Client: How does an antibody grip a surface where acidic and basic side chains crowd around small nonpolar patches and exposed backbone? My target is a CBS domain-containing protein from Catellatospora.

Target: MDMLMVRDIMTGAPIHVDRQAPMVDVARLMREHGIDDVLVTDGDKLLGVVTARDLVLALADDLDPHNTTAEDLAGPEPISVHAEDGVDEAVRLMRAHELHRLPVLEAERVVGMVTWIDVDRPTGRADR

Starting Fv: VH: EVKLQESGPSLVKPSQTLSLTCSVTGDSITRLVASWIRQFPGNRLEYMGFVKNEDDTYYNPSLKSRISITRDTSKNQYYLDLNSVTTEDTAVYYCANNFLDYWGQGTTVTVSS VL: DIELTQSPATLSVTPGNSVSISCRASQSSSQQYYIPQYFWYQQKSHESPRLLIKYTDELESGIPSRFSGSGSGTDFTLSINSVETEDLAVYFCQQNYGLQRTFGGGTKLEIK

Folding the sequences together gives this model.
């Protein structure tokens, strides 16, 4: 029986951009950290996500990378899980929505990220 | 109820490796992420790092070249190795979970000739 | 390198009165990629630290409501309303920033 909560396995202090961050800064952050999506926030309140695909579409639309903001680019608030949810709820959500990572919330505050590797740790590596 | 218990030598000589074990009892720990924290004389706390699995670790940059944190889930144990110790490494050493809301009782290590 | 400065280093208080402990995070990081997170811990003599406040202002389960947290930016406060004799302890603030975890130097609360 698994009694762990998501906060016990998540990565805290997640990467983010402020809602007014220019598009060019979002792209640089993705490159610097090797990530394909970035949480868009107002402080620690989650507003949405910008994906690498969003950046490609913005370039195709000739949007100005210096004057287009992260909020302008962001898709809707993503599927997320709560910090005190059981790990199995994160697994259920990832499977149900075919997601490999979920933002973790405490109330309306984004507090971390959990990935499929985090939740599938025992099945990804045999016990030794 | 999960319990964390540190064990290892209480006295280590300078230049040696400090090796500590964190034993977990109560429940299975196959998904538990363990951290090590130390507390110097005078109360200052220093986070040392964590292990999630063999390939997913974090080490405090101040300790990076000297520290190794590993685990053996078949024994429900986590390990801290700190190389080339000096008297500055004298501290109480704690293991804790990822969220830092469960701490062991701590084990005192003195580094002295 | 991020530093947390707590003040004061020592407080003395008569039971029933209220106190506040301040924690200030340095801005030594040259880039602000991560949402910083702040926590408060209590450590009584001969015990390991105990989590009191998570995420600046959220009370951990089982902690008395006389404890509260507040703050924004780099300035954070732990408040204890109507201090009780059992609150004799050292109090630490703690920051998460990415994978970095930093503790403040501690504040000793003494009971008159």
């Amino acid at each position: 029986m698994d009694m762990l909560m998501v906060r016990d396995i998540m990565t805290g202090a997640p990467i983010h951009v402020d809602r007014q961050a220019p598009m060019v800064d979002v792209a640089r952050l993705m490159r610097e950290h090797g990530i394909d999506d970035v949480l868009v926030t107002d402080g620690d309140k989650l507003l949405g996500v910008v994906t690498a695909r969003d950046l490609v579409l913005a370039l195709a639309d000739d949007l100005d990378p210096h004057n287009t903001t992260a909020e302008d680019l962001a898709g809707p608030e993503p599927i997320s899980v709560h910090a005190e949810d059981g790990v199995d709820e994160a697994v259920r959500l990832m499977r149900a929505h075919e997601l490999h990572r979920l933002p973790v919330l405490e109330a309306e505050r984004v507090v971390g990220m959990v990935t499929w590797i985090d939740v599938d740790r025992p099945t990804g590596r045999a016990d030794r | 109820e999960v319990k964390l218990q540190e064990s290892g030598p209480s006295l280590v000589k300078p230049s040696q490796t400090l090796s500590l074990t964190c034993s977990v009892t109560g429940d299975s720990i196959t998904r538990l992420v363990a951290s090590w924290i130390r507390q110097f004389p005078g109360n200052r706390l220093e986070y040392m790092g964590f292990v999630k699995n063999e390939d997913d670790t974090y080490y405090n940059p101040s300790l990076k070249s000297r520290i190794s944190i590993t685990r053996d889930t078949s024994k429900n144990q986590y390990y801290l190795d700190l190389n080339s110790v000096t008297t500055e490494d004298t501290a109480v050493y704690y293991c804790a979970n990822n969220f830092l809301d469960y701490w062991g009782q701590g084990t005192t290590v003195t580094v002295s000739s | 390198d991020i530093e947390l400065t707590q003040s004061p280093a020592t407080l003395s208080v008569t039971p029933g009165n209220s106190v506040s402990i301040s924690c200030r995070a340095s801005q030594s990081s040259s880039q602000q990629y991560y949402i910083p997170q702040y926590f408060w811990y209590q450590q009584k003599s001969h015990e390991s630290p105990r989590l009191l406040i998570k995420y600046t202002d959220e009370l951990e389960s089982g902690i008395p409501s006389r404890f509260s947290g507040s703050g924004s930016g780099t300035d954070f406060t732990l408040s204890i309303n109507s201090v009780e004799t059992e609150d004799l302890a050292v109090y630490f603030c703690q920051q998460n920033y990415g994978l970095q975890r930093t503790f403040g130097g501690g504040t000793k609360l003494e009971i008159k």

Consultant: It has to balance charge, shape and hydrogen bonding. All structures and binding effects here are computed predictions, not laboratory measurements. H: and L: mark the antibody's heavy and light chains, target residues have no prefix, and numbering is sequential along each chain. Each design is made from, and compared with, the best so far: the incumbent.

Client: What does H:Lys52Arg + L:Tyr55Leu do?

Consultant: H:Lys52 forms a salt bridge with Asp118 and hydrogen bonds to Thr11 and the Ile9 backbone. L:Tyr55 lies against Glu106, Arg109 and Val111. The design is far less likely to bind, by the model. No reliable pose emerges, so contacts cannot explain why.

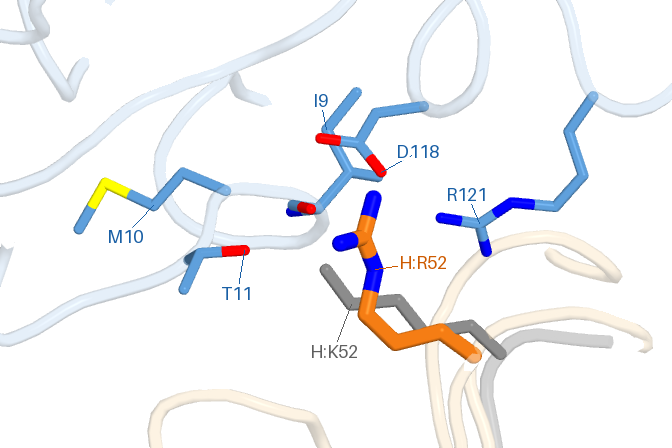
H:Lys52Arg superimposed on the earlier pose near Ile9, Thr11 and Asp118, with the old side chain gray, the new one orange and target residues blue. Dashes in these pictures mark polar contacts in a single prediction; the text follows the consensus of the predictions, so the two can differ.

Client: And L:Tyr34Ser + L:Ile35Gln?

Consultant: In CDR-L1, L:Tyr34 touches Ala13 and Ile15, while L:Ile35 pairs backbones with Pro14 and contacts His16 and Asp44. The change is predicted to be strongly deleterious. The complex is uncertain, but polar replacements may sacrifice useful nonpolar packing.

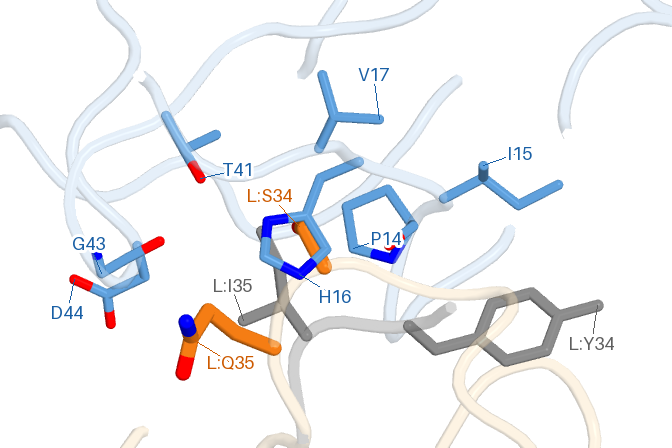
L:Tyr34Ser + L:Ile35Gln overlaid on the earlier pose beside Pro14, Ile15 and His16.

Client: What about L:Gln32His + L:Glu58Ile?

Consultant: L:Gln32 grazes His16. L:Glu58, in CDR-L2, pairs with Arg109 but also lies against acidic Glu106. This design is predicted to bind more tightly and becomes the incumbent. L:His32 stays peripheral, and L:Ile58 rests on Arg109, which loses its packing with L:Tyr55. Relieving repulsion may outweigh the lost salt bridge, though neither substitution is isolated.

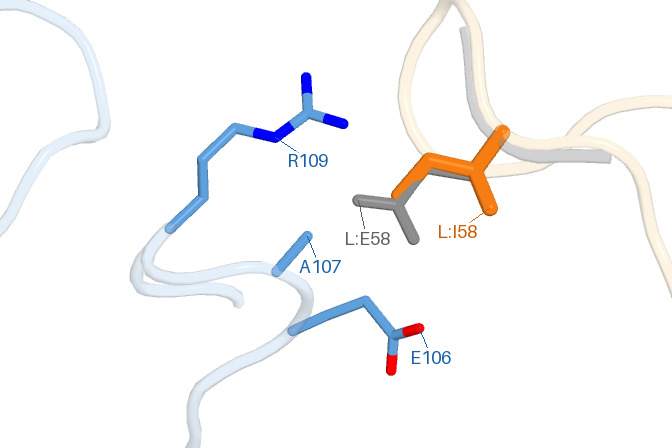
L:Glu58Ile beside Glu106 and Arg109.

Client: How does H:Thr30Val + L:Asp57Phe fare?

Consultant: H:Thr30 has no stable partner, whereas L:Asp57 forms a salt bridge with Arg109. The pair is computed to be highly unfavorable. The model cannot place the antibody confidently, so blaming the lost charge pair is only an inference.

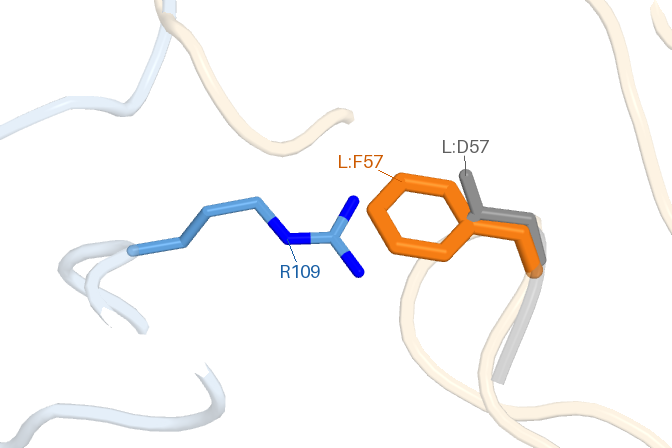
L:Asp57Phe superimposed on the earlier pose near Arg109.

Client: And H:Thr30Glu + L:Tyr33Gly?

Consultant: H:Thr30, in CDR-H1, is still unengaged. L:Tyr33 touches Leu29 and pairs backbones with His16. By the model, this design is more likely to bind, and it becomes the incumbent. L:Gly33 keeps the backbone bond, H:Glu30 reaches Thr123, H:Arg31 meets Leu4, and H:Phe50 and H:Lys52 settle against Thr11, although L:Gln37 loses its bond to Ala13. Together the substitutions may let the antibody seat better.

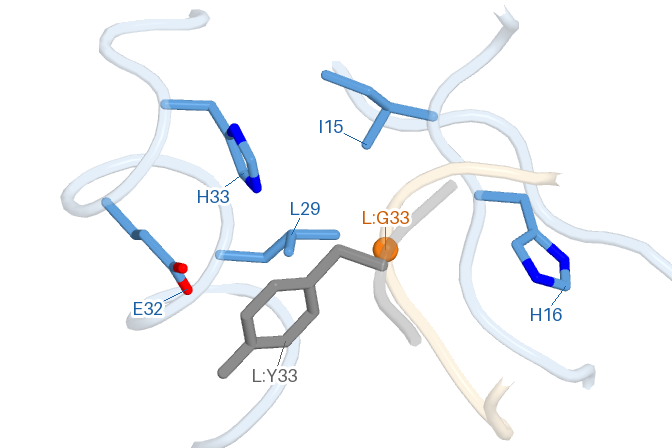
L:Tyr33Gly near His16, Leu29 and His33.

Client: What happens with L:Tyr55Leu + L:Asn96Ala?

Consultant: L:Tyr55 now contacts Glu106 and Val111, with a backbone hydrogen bond to Arg109. L:Asn96 skims Ala13. The design is predicted to bind much more weakly. Leucine keeps the same partners, alanine has none, and H:Asn98 loses its bond to the Arg7 backbone. Leucine may fill the patch less well than a flat ring, but either substitution could be responsible.

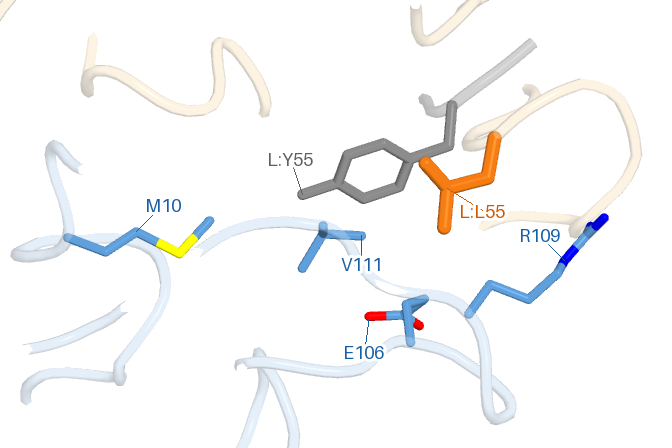
L:Tyr55Leu among Glu106, Arg109 and Val111.

Client: And H:Asp55Gln + L:Gln37Val?

Consultant: H:Asp55 has no lasting contact in the incumbent. L:Gln37 touches Ala13 and Pro14 and hydrogen bonds to the Val111 backbone. The pair is predicted to be about neutral, so the incumbent stays. Valine packs against Val111 and neighboring residues gain contacts, perhaps offsetting the hydrogen bonds lost there and between H:Lys52 and Thr11.

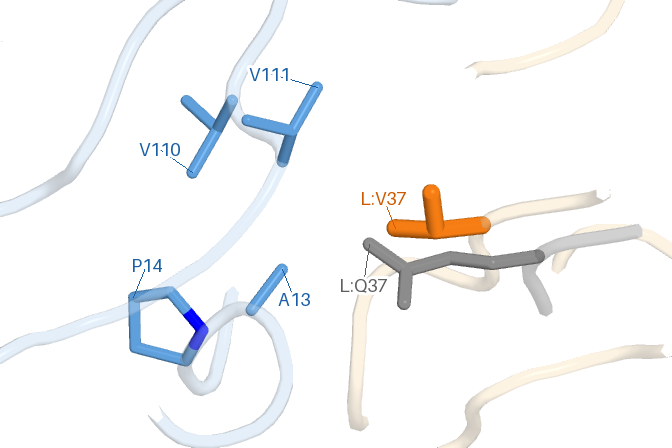
L:Gln37Val near Ala13, Pro14 and Val111.

Client: What of L:Gly33Ser + L:Tyr97Arg?

Consultant: L:Gly33 bonds to the His16 backbone, and L:Tyr97 only brushes Ala13. This combination is computed to be unfavorable. Serine preserves that bond and arginine finds no partner, while packing on Thr11 and the bond from L:Ser30 to His16 disappear. The cost may be indirect, through shifted loops.

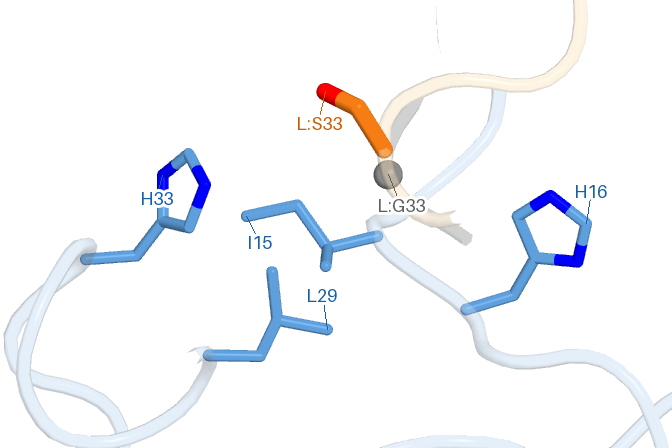
L:Gly33Ser beside Ile15 and His16.

Client: How about H:Glu30Trp + H:Asp55Trp?

Consultant: H:Glu30 rests on Thr123, and H:Asp55 is free. Binding becomes far less likely, by the model. Yet H:Trp30 touches Asp120, Arg121 and Pro122, and H:Trp55 touches Gly124. L:Ser30 loses its His16 bond, but the contacts do not explain so large a setback.

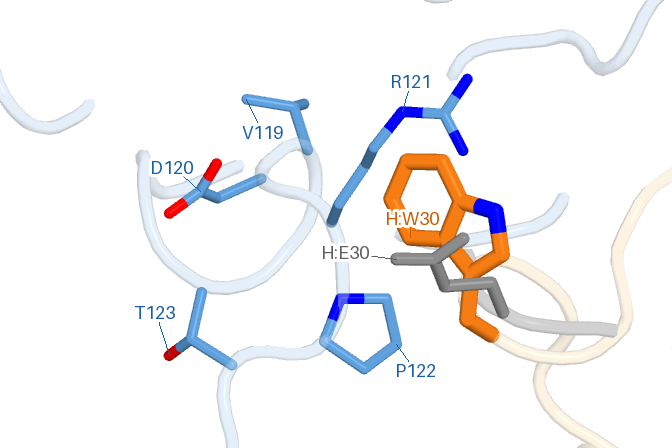
H:Glu30Trp near Asp120, Arg121, Pro122 and Thr123.

Client: And H:Asn97Tyr + L:Gly98Trp?

Consultant: H:Asn97, in CDR-H3, hardly reaches Asp8. L:Gly98, in CDR-L3, pairs backbones with Ala13. The predicted effect is strongly deleterious. Tyrosine meets Asp8, while tryptophan gives up the backbone bond and lies on Thr11, where H:Phe50 and H:Lys52 lose their packing. The added bulk plausibly crowds a close fit.

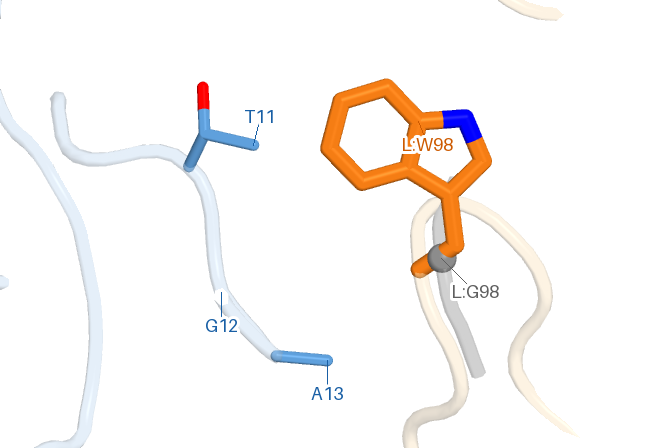
L:Gly98Trp beside Thr11, Gly12 and Ala13.

Client: What does H:Phe99Lys + L:Ile58Thr do?

Consultant: H:Phe99 lies against Arg7, and L:Ile58 against Glu106 and Arg109. Much weaker binding is predicted. Lysine still touches Arg7 but puts a positive charge beside it, which probably suits arginine less than an aromatic face does. Threonine trades packing for a hydrogen bond to Arg109 and may share the blame.

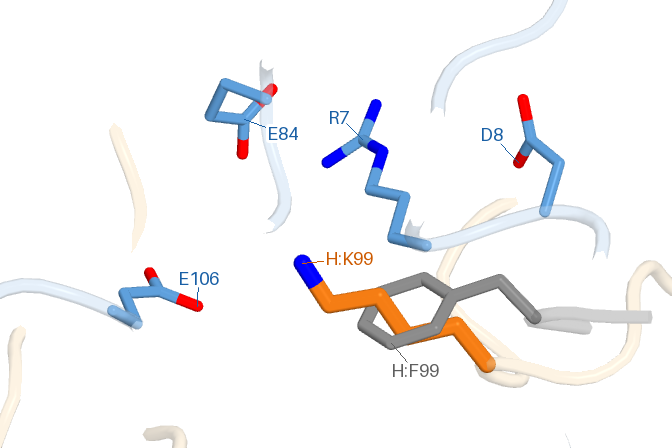
H:Phe99Lys near Arg7 and Asp8.

Client: And H:Asp55Trp + L:Tyr55Arg?

Consultant: H:Asp55 lacks a partner, while L:Tyr55 covers Glu106 and Val111 and bonds to Arg109. The result is computed to be very unfavorable, with no dependable pose. Arginine may be ill suited beside Val111 and Arg109, but the tryptophan confounds that reading.

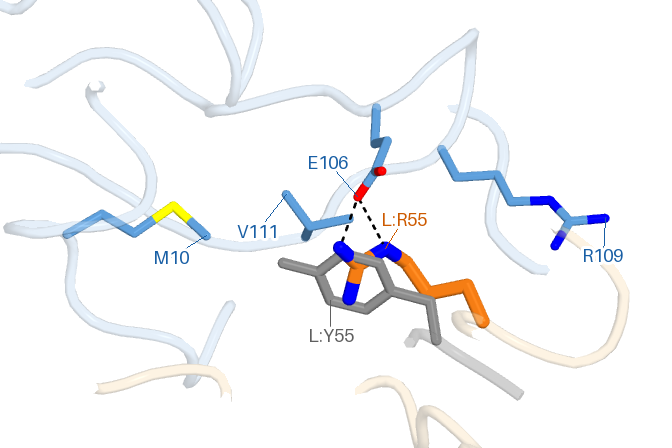
L:Tyr55Arg overlaid on the earlier pose near Glu106, Arg109 and Val111.

Client: How does H:Leu32Phe + H:Lys52Asp compare?

Consultant: H:Leu32 touches Leu4. H:Lys52, in CDR-H2, pairs with Asp118, bonds to Thr11 and lies along Arg121. The model makes this design less likely to bind. Phenylalanine keeps the Leu4 contact, but aspartate disengages, probably because it is short and shares the charge of Asp118.

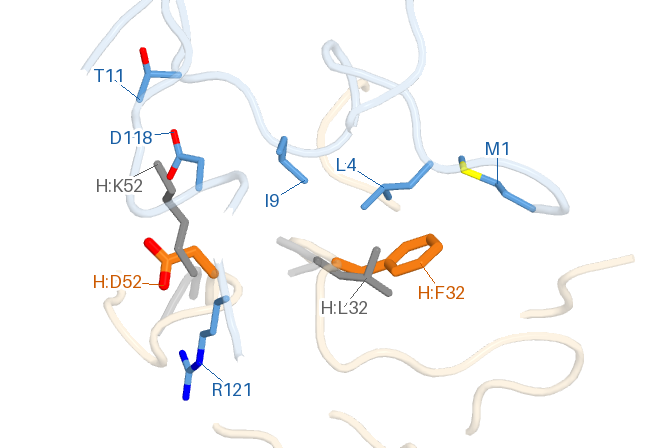
H:Leu32Phe + H:Lys52Asp with Leu4, Thr11, Asp118 and Arg121.

Client: What about H:Val33Ile + L:Tyr55Leu?

Consultant: H:Val33 lightly touches Asp8, Ile9, Thr11 and Arg121, and L:Tyr55 engages Glu106, Arg109 and Val111. The design is predicted to bind more weakly. Isoleucine packs against Ile9 and leucine retains the tyrosine's partners, but H:Phe50 and H:Lys52 lose their packing on Thr11. Every design lacking L:Tyr55 falls behind, which suggests that it matters, although it never changes alone.

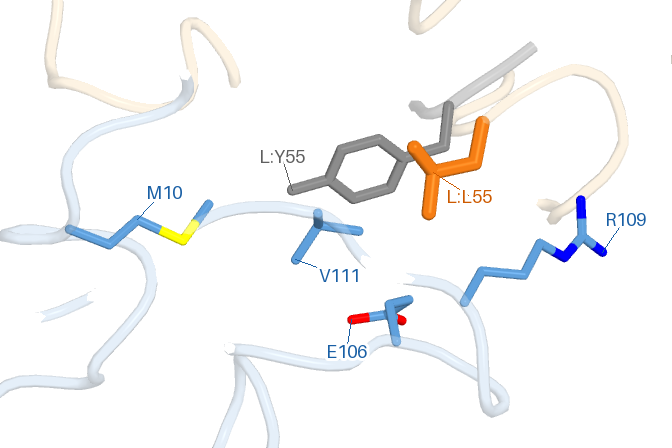
L:Tyr55Leu near Met10, Glu106, Arg109 and Val111.

Client: And H:Asn53Phe + L:Glu60Tyr?

Consultant: H:Asn53 grazes Arg121, and L:Glu60 forms a salt bridge with Arg7 near Glu84. The pair is predicted to be deleterious. Phenylalanine reaches Asp120, while tyrosine scarcely meets Arg7. The new packing probably fails to repay the lost salt bridge.

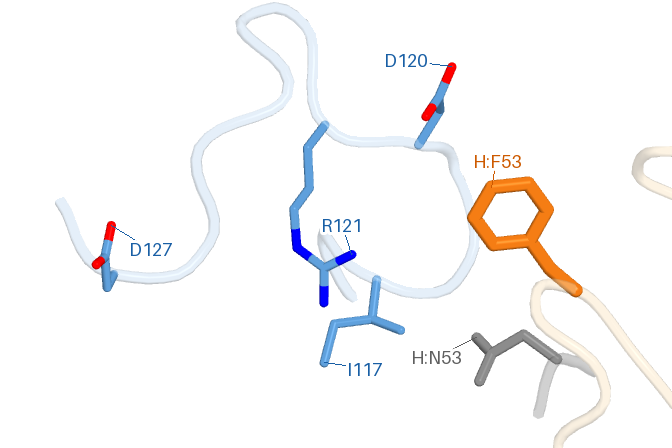
H:Asn53Phe beside Asp120 and Arg121.

Client: Which design is best overall?

Consultant: The one carrying H:Thr30Glu + L:Gln32His + L:Tyr33Gly + L:Glu58Ile. By the model, it is far more likely to bind than the start, and its interface is confidently predicted.

Final Fv: VH: EVKLQESGPSLVKPSQTLSLTCSVTGDSIERLVASWIRQFPGNRLEYMGFVKNEDDTYYNPSLKSRISITRDTSKNQYYLDLNSVTTEDTAVYYCANNFLDYWGQGTTVTVSS VL: DIELTQSPATLSVTPGNSVSISCRASQSSSQHGYIPQYFWYQQKSHESPRLLIKYTDILESGIPSRFSGSGSGTDFTLSINSVETEDLAVYFCQQNYGLQRTFGGGTKLEIK

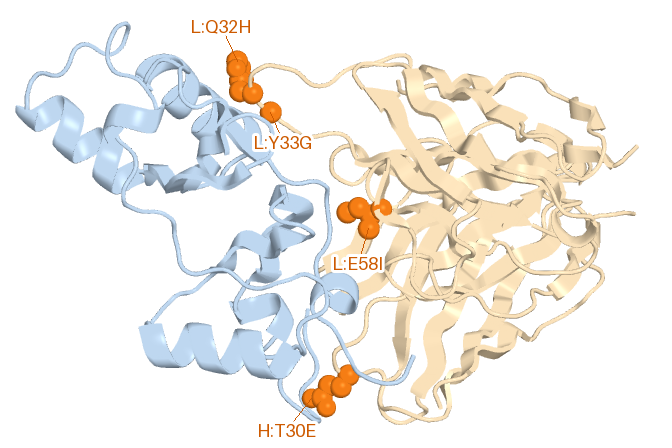
The whole final complex, with the target pale blue, the binder pale orange and side chains differing from the start as orange spheres.

Client: So what does this target want from a binder?

Consultant: The predictions favor matched charges: H:Lys52 at Asp118, L:Asp57 at Arg109, and L:Glu60 at Arg7. They also favor aromatic or nonpolar packing, with H:Phe99 on Arg7, L:Tyr55 over Val111, L:Tyr34 and L:Ile35 along Pro14 to His16, and L:Ile58 between the opposite charges of Glu106 and Arg109. Glycine seems to suit L:33 and L:98, where backbones meet. H:Arg31, H:Asn98 and H:Asp101 also support the modelled interface but are never varied.

Because substitutions come in pairs, each preference is an inference. On that basis, the predictions argue against breaking the retained salt bridges, putting a positive charge beside Arg7, stripping the nonpolar contacts around Ile15, and adding bulky rings near Thr11 or Asp120 to Gly124.